The site on the biopolymer transport protein ExbB posed a problem of mixed chemistry. Its helices presented aromatic and aliphatic side chains among charged ones, with loops nearby offering backbone groups. A nanobody had to cover nonpolar surface without leaving those polar groups stripped of water and unpaired.

The ExbB sequence was: MQNTSLGLDMLWGQADAVTRGVALMLLVMSLASWYVIADKLIRLAVSRLRTPRLLAAFWAAPTLNDGLRQLNAEPSYSALTHAGVSAASQHREALDSGMNPPPFSEWLSRALRQATLVVGARLQGGMAILATVGSSAPFVGLLGTVWGIYHALMKIGLTGDASIDKVAGPVGETLIMTALGLAVAIPATLAYNLLVRTNKQTLAQLGKFAFELHDLLVIGARAAPMGQAPLRAATAQARAEYA

The starting nanobody was: QVQLQESGGGLVQAGGSLRLSCAASGNISFGLEMGWYRQAPGKERELVASISFDGRTNYADSVKGRFTISRDNAKNTVYLQMNSLKPEDTAVYYCAARVLRYDTRRGRLAPPKDYWGQGTQVTVSS

Backbone model:
Amino acid sequence: MQNTSLGLDMLWGQADAVTRGVALMLLVMSLASWYVIADKLIRLAVSRLRTPRLLAAFWAAPTLNDGLRQLNAEPSYSALTHAGVSAASQHREALDSGMNPPPFSEWLSRALRQATLVVGARLQGGMAILATVGSSAPFVGLLGTVWGIYHALMKIGLTGDASIDKVAGPVGETLIMTALGLAVAIPATLAYNLLVRTNKQTLAQLGKFAFELHDLLVIGARAAPMGQAPLRAATAQARAEYA
Amino acid sequence: QVQLQESGGGLVQAGGSLRLSCAASGNISFGLEMGWYRQAPGKERELVASISFDGRTNYADSVKGRFTISRDNAKNTVYLQMNSLKPEDTAVYYCAARVLRYDTRRGRLAPPKDYWGQGTQVTVSS
């Protein structure tokens, strides 16, 4: 009967295509997740080795321009510092042109906060891949298993052979698909959770740097007269202590 | 530790010009503000001109338009160009620096510290 043969040919074709599709999808998910993991861990390792040294050099620099050059090797801190310096320059130009801009502290705070958000968005790059692989890869593997078991049961129904010995091999092979899905998902999930923590720590450090940079630029913009001779300062201090 | 070295003072005729320079030595991190103060005999020390690390200048009203302050950030040197000098400009001119340092132990900026030079005499004869 051609209808029986045609049905088996269609099931055979679909079974091959779906199994190949699931295997290919898991391979792509694995390669993408490991690429992101390797990239993020390499960047984290380089950052931990270089950032303390570059920050120390920045704060020790004799000029702000020299400090900016010291930070060029660290894109996140360089972006913040450049945004701060650019905001300071723009505020001065507005004052010199007679425009009456907002107070410098507020102006600078907005610019630094925006730069921090941009850097934070860059740190999130690729994290969606890990989250997607971690959440979806087990279900992709499960799809492969369910599909393979369905076709094994259809074959038994058409041939009438239900012996355990003839089912165990095909069922065992389809269970590998779920194991592969879990093997892809577990590293992705573990790395995602670790990288969320390290990104949070990096953003906290950037926020602290932005706060200190804000203070540096605000204090530098206020050209207040320097104090009186030390003798007068000592006299004022002594009087304050007795009061 | 910061040391300030003034140069360029002296005697000049009224209407003349002088250029003072102040070189800062030592470890200056950013140097918040550098400038010139003057003290005439029997008077209090007063601001003449100052310049921030970002280039903002501040002048005393008595010297606006006559004096110009400039800064060489690479050398940590500040210059005061004094034009159209008057006898009332006669004083001891002091270089001053207000330095902001990052306190690595506390992870924050330390309070500013002020440093003063030895002073240079400027005398304007009539």

Residues were numbered sequentially along each chain, not by an antibody convention. All structures and all gains or losses in binding were computed, and none was checked by experiment. Each round mutated the template, the best nanobody so far.

## Round 1: D54Y + L100F + R108F

D54Y + L100F + R108F was inferior to the starting template by the score. Binder Asp54 had formed a salt bridge with target Arg92, while binder Leu100 had rested on ExbB's Leu216 and Ile219. The variant could not be placed reliably, so its new contacts were unknown.

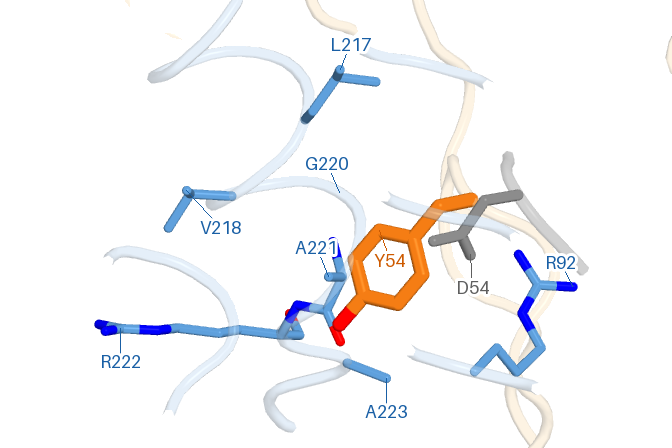
D54Y overlaid on the template's pose near target Arg92 and Leu217, with the old side chain gray, the new one orange and target residues blue. Dashes in these pictures mark polar contacts in a single prediction; the discussion ignores those that don't recur across predictions.

## Round 2: I28F + R98E + D114M

The score also rated I28F + R98E + D114M inferior. Binder Arg98 had hydrogen-bonded to the target backbone at Ala224 and Pro225 and, like binder Asp114, touched target Met226. Glutamate's charged side chain cannot donate such bonds, but without a dependable pose the cause remained open.

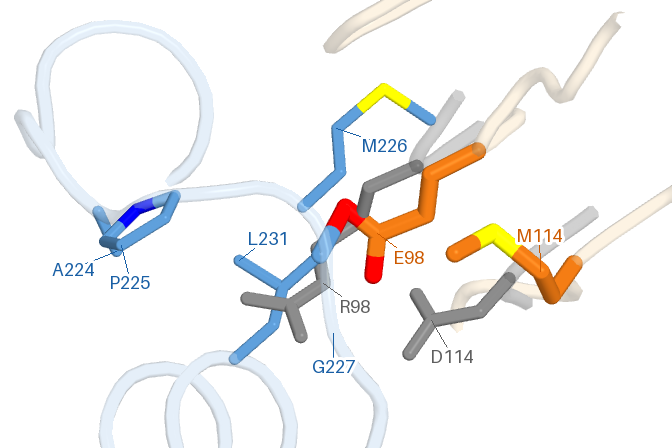
R98E and D114M beside target Ala224, Pro225 and Met226.

## Round 3: A97M + G107Y + L109K

A97M + G107Y + L109K proved inferior. Binder Leu109 had lain against target Trp59, Glu212, Asp215 and Leu216. Introducing a charge at this partly nonpolar spot may have been costly, although no trustworthy structure emerged to show it.

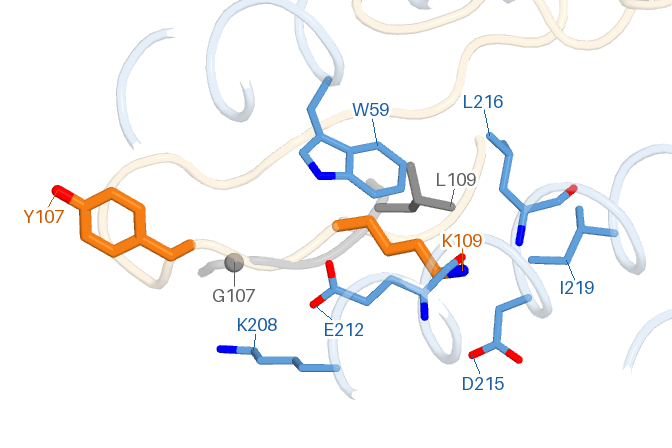
L109K and G107Y near target Trp59, Lys208 and Leu216.

## Round 4: I28S + Y102D + R106S

With I28S + Y102D + R106S, the score was again inferior. Binder Tyr102 had leaned on target Trp59 and Glu212. Aspartate removed the ring and plausibly repelled that glutamate, though the variant's placement was uncertain.

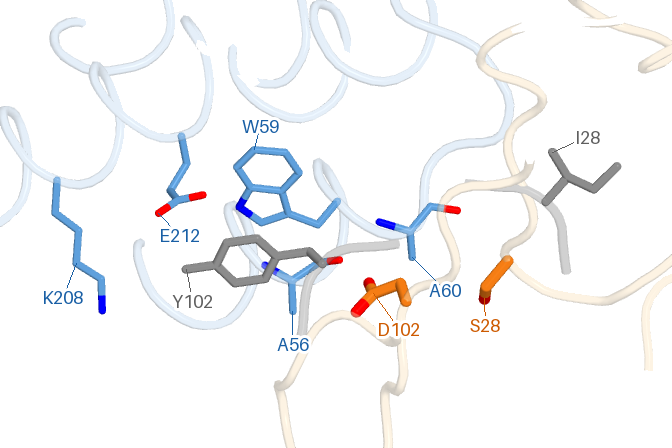
Y102D and I28S overlaid on the template's pose near target Trp59, Ala60 and Glu212.

## Round 5: S29R + F30I + Y102W

S29R + F30I + Y102W was inferior by the score. Binder Ser29 had hydrogen-bonded to the backbone of target Trp59, and binder Phe30 had nestled among ExbB's Phe58, Trp59, Thr63, Leu64 and Leu216. The smaller isoleucine might have filled that space poorly, but no reliable pose supported this.

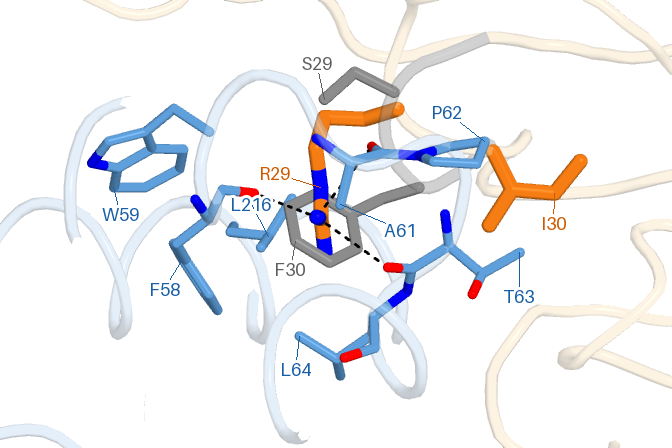
F30I and S29R near target Phe58, Trp59 and Leu64.

## Round 6: A96T + R108L

The pair A96T + R108L gave an inferior score. Binder Ala96 had contacted target Met226, whereas binder Arg108 had only grazed target Glu212. These modest contacts did not explain the result, and the new arrangement was unresolved.

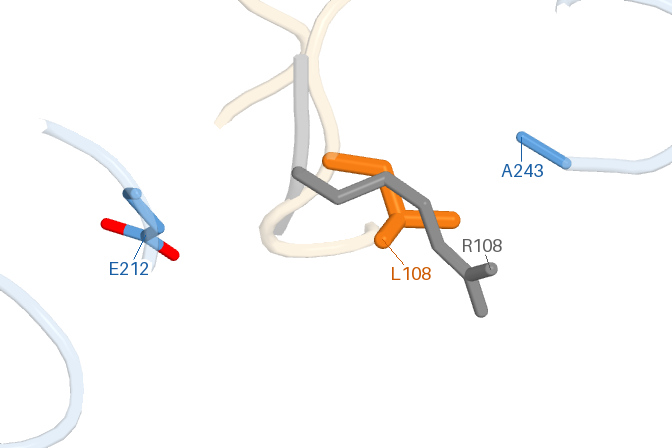
R108L with target Glu212 and Ala243.

## Round 7: D54Y + A96E + Y102W

D54Y + A96E + Y102W likewise came out inferior. It removed the partner of target Arg92, put a charge where alanine had met target Met226, and enlarged the ring beside target Trp59. No credible pose helped separate these effects.

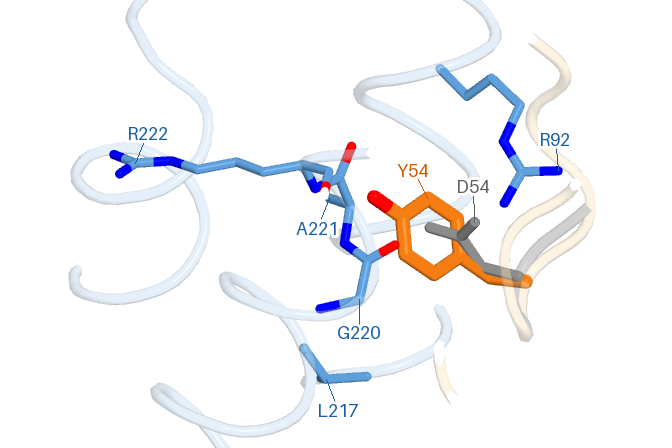
D54Y overlaid on the template's pose near target Arg92, Gly220 and Ala221.

## Round 8: F30I + E33R + R106S

By the score, F30I + E33R + R106S was inferior, leaving the starting template in place. The binder lost its Phe30 ring and reversed the charge of its Glu33, which had touched target Ala223 and Met226. New contacts could not be assigned with confidence.

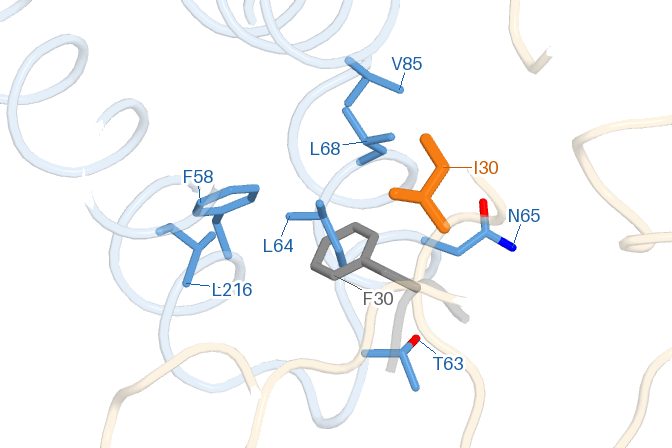
F30I among target Phe58, Leu64 and Leu216.

## Round 9: L32V + E33F + L100V

L32V + E33F + L100V was superior by the score and became the template. Binder Phe33 settled on target Pro225, replacing glutamate's contacts with Ala223 and Met226, and a ring may have suited this nonpolar stretch better than a carboxylate. Binder Val100 retained target Leu216 and Ile219, while shortening binder Leu32 loosened its contact with the latter.

Elsewhere, binder Phe53 and Asn73 gained hydrogen bonds to target Leu64 and Asp66, respectively, and binder Phe30 lost its backbone bond to target Ala61. No single mutation could be credited.

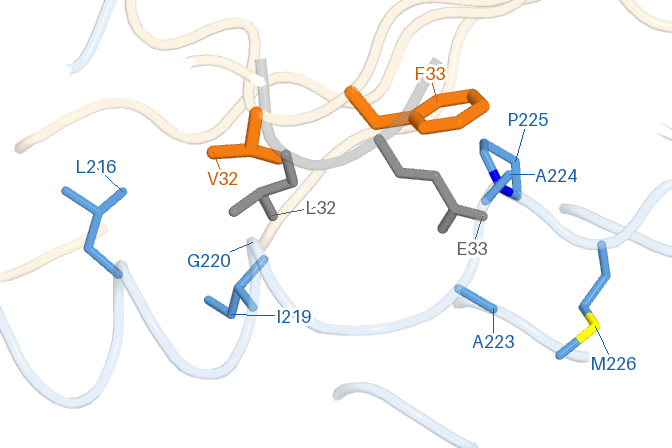
E33F and L32V near target Ile219, Ala223 and Pro225.

## Round 10: G31R + L109H

Against the new template, G31R + L109H was far inferior. Binder Gly31 had merely brushed target Pro62, but binder Leu109 had covered target Trp59, Asp215 and Leu216. Polar histidine was perhaps a poor substitute there, though the variant yielded no dependable pose.

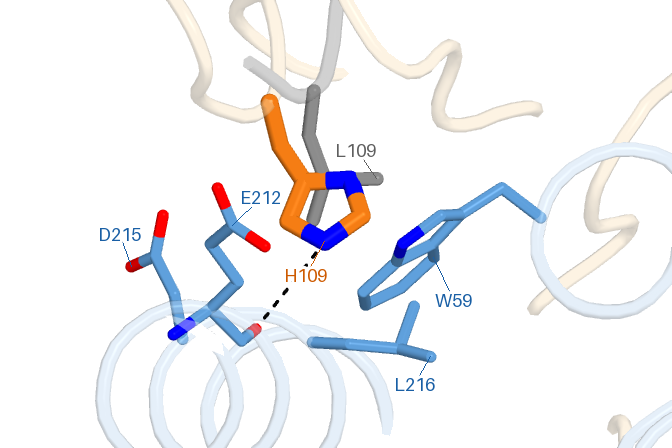
L109H near target Trp59, Asp215 and Leu216.

## Round 11: R98I + G107D

R98I + G107D earned a superior score and was carried forward. Binder Asp107 kept glycine's backbone hydrogen bond to target Lys208 and added packing and a salt bridge with it. Binder Arg98, by now only lightly engaged, gave way to an isoleucine that met target Pro230.

The pose shifted, bringing binder Phe30 back onto target Leu64 and binder Val32 onto target Gly220. Charge pairing, nonpolar contact or both could have supplied the predicted gain.

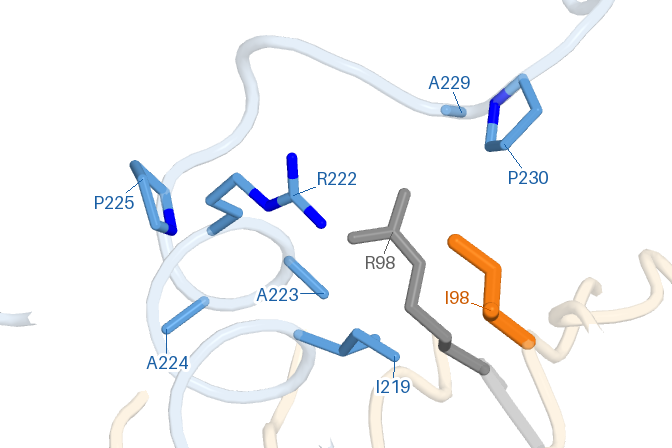
R98I near target Ala223, Ala224 and Pro230.

## Round 12: S29G + G31R + D54Y

The score judged S29G + G31R + D54Y superior, making it the next template. Binder Asp54 had no longer held a steady contact, whereas Tyr54 lay against target Ala88, Leu217, Gly220 and Ala221 and hydrogen-bonded to the Leu217 backbone. Glycine and alanine leave room on a helix for a broad ring, which probably favored this fit.

Binder Arg31 formed a backbone-to-backbone bond with target Pro62, while binder Gly29 gave up serine's contact with target Ala60. As the pose moved, binder Arg56 paired with target Asp96 and binder Ile98 left target Pro230. D54Y had also appeared in two inferior variants, so its value may have depended on the template or the accompanying mutations.

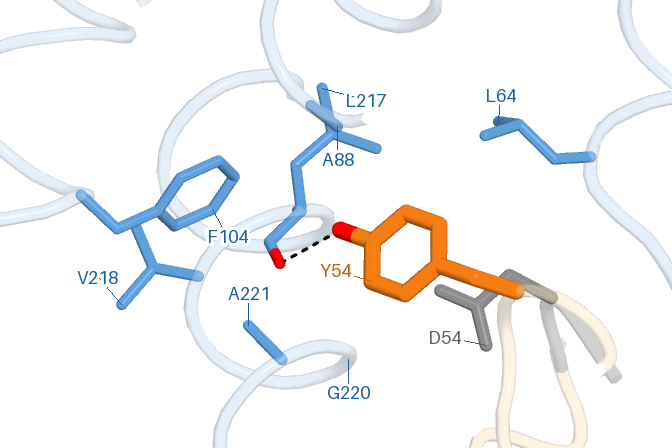
D54Y among target Ala88, Leu217, Gly220 and Ala221.

## Round 13: F53Q + N58Y + L109K

F53Q + N58Y + L109K was far inferior by the score. Binder Phe53 had pressed on target Leu64, Leu216 and Gly220, which glutamine scarcely reached. Binder Lys109 gained a salt bridge with target Asp215 but lost leucine's contact with Leu216, and binder position 58 traded target Met226 for Ala224. The shifted pose also broke the pairing with target Asp96. Apparently the new salt bridge could not repay these losses.

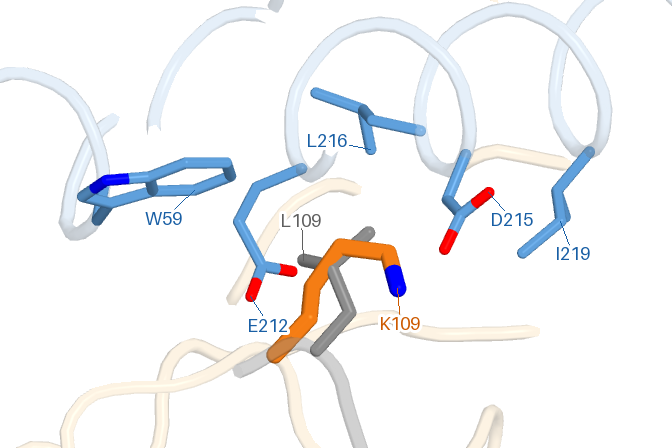
L109K near target Trp59, Glu212 and Asp215.

## Round 14: G29R + F33N + Y54I

A far inferior score followed G29R + F33N + Y54I. Binder Ile54 kept target Gly220 and Ala221 but lost tyrosine's contacts with Ala88 and Leu217, including the hydrogen bond. Binder Asn33 exchanged packing on target Ala223 for a bond to the backbone of target Ile219. Although binder Arg29 reached target Ala60, binder Phe30 slipped off target Trp59. Removing two rings probably cost more than the new contacts returned.

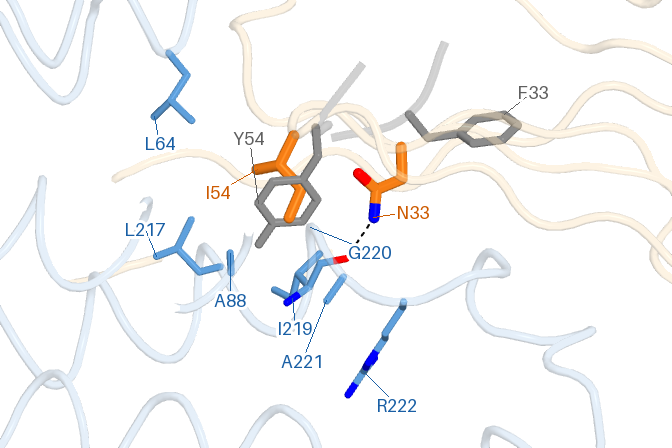
Y54I and F33N near target Ala88, Leu217 and Ile219.

## Round 15: I28G + Y102F + L109F

I28G + Y102F + L109F was inferior to the template. Binder Phe102 preserved tyrosine's contacts with target Trp59 and Glu212. Binder Phe109 added target Ile219 but lost the backbone hydrogen bond to Glu212. In the altered pose, binder Val100 left target Leu216 and binder Asp107 approached the like charge of target Glu212, either of which may have contributed.

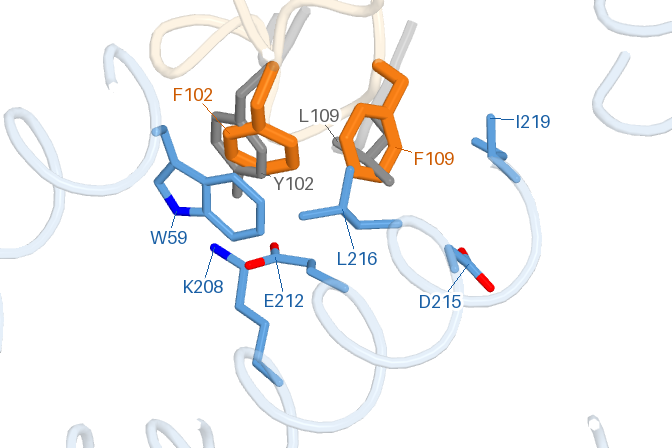
L109F and Y102F near target Trp59, Glu212 and Ile219.

## Round 16: F53M + I98V + L109F

The score rated F53M + I98V + L109F far inferior. Binder Met53 touched the same target residues as phenylalanine, and binder position 98 remained marginal. The pose shifted, and binder Phe109 again lacked the backbone bond to target Glu212, but the contacts did not explain so large a decline.

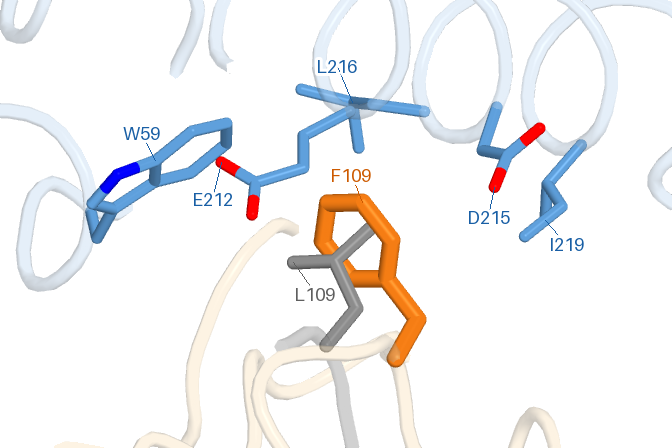
L109F near target Trp59, Glu212 and Leu216.

## The resulting design

The best design was the round 12 template, carrying S29G + G31R + L32V + E33F + D54Y + R98I + L100V + G107D. It was far superior to the start by the score, and its interface was predicted with moderate confidence.

Its sequence was: QVQLQESGGGLVQAGGSLRLSCAASGNIGFRVFMGWYRQAPGKERELVASISFYGRTNYADSVKGRFTISRDNAKNTVYLQMNSLKPEDTAVYYCAAIVVRYDTRRDRLAPPKDYWGQGTQVTVSS

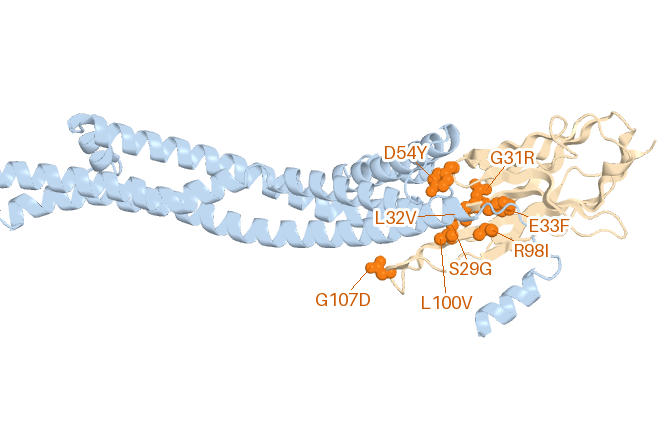
The final complex, with ExbB pale blue, the nanobody pale orange and the mutated side chains as orange spheres.

The predictions favored broad nonpolar coverage of ExbB, although no mutation was tested alone. Aromatic binder residues carried much of it: Phe30 on target Phe58 and Trp59, Phe53 on target Leu64 and Leu216, Tyr54 over target Leu217 and Gly220, Phe33 on target Ala223, and Tyr102 beside target Trp59. The binder's aliphatic Val32, Val100 and Leu109 filled in around them. Polar support came from binder Asp107 near target Lys208, binder Arg56 paired with target Asp96, and backbone hydrogen bonds at binder positions 31 and 109.

The predictions disfavored variants that removed the rings at binder positions 30, 53, 54 or 102, and every variant that replaced binder Leu109 with lysine, histidine or phenylalanine. New polar contacts accompanied predicted gains where the main nonpolar packing survived, and did not rescue designs that gave it up.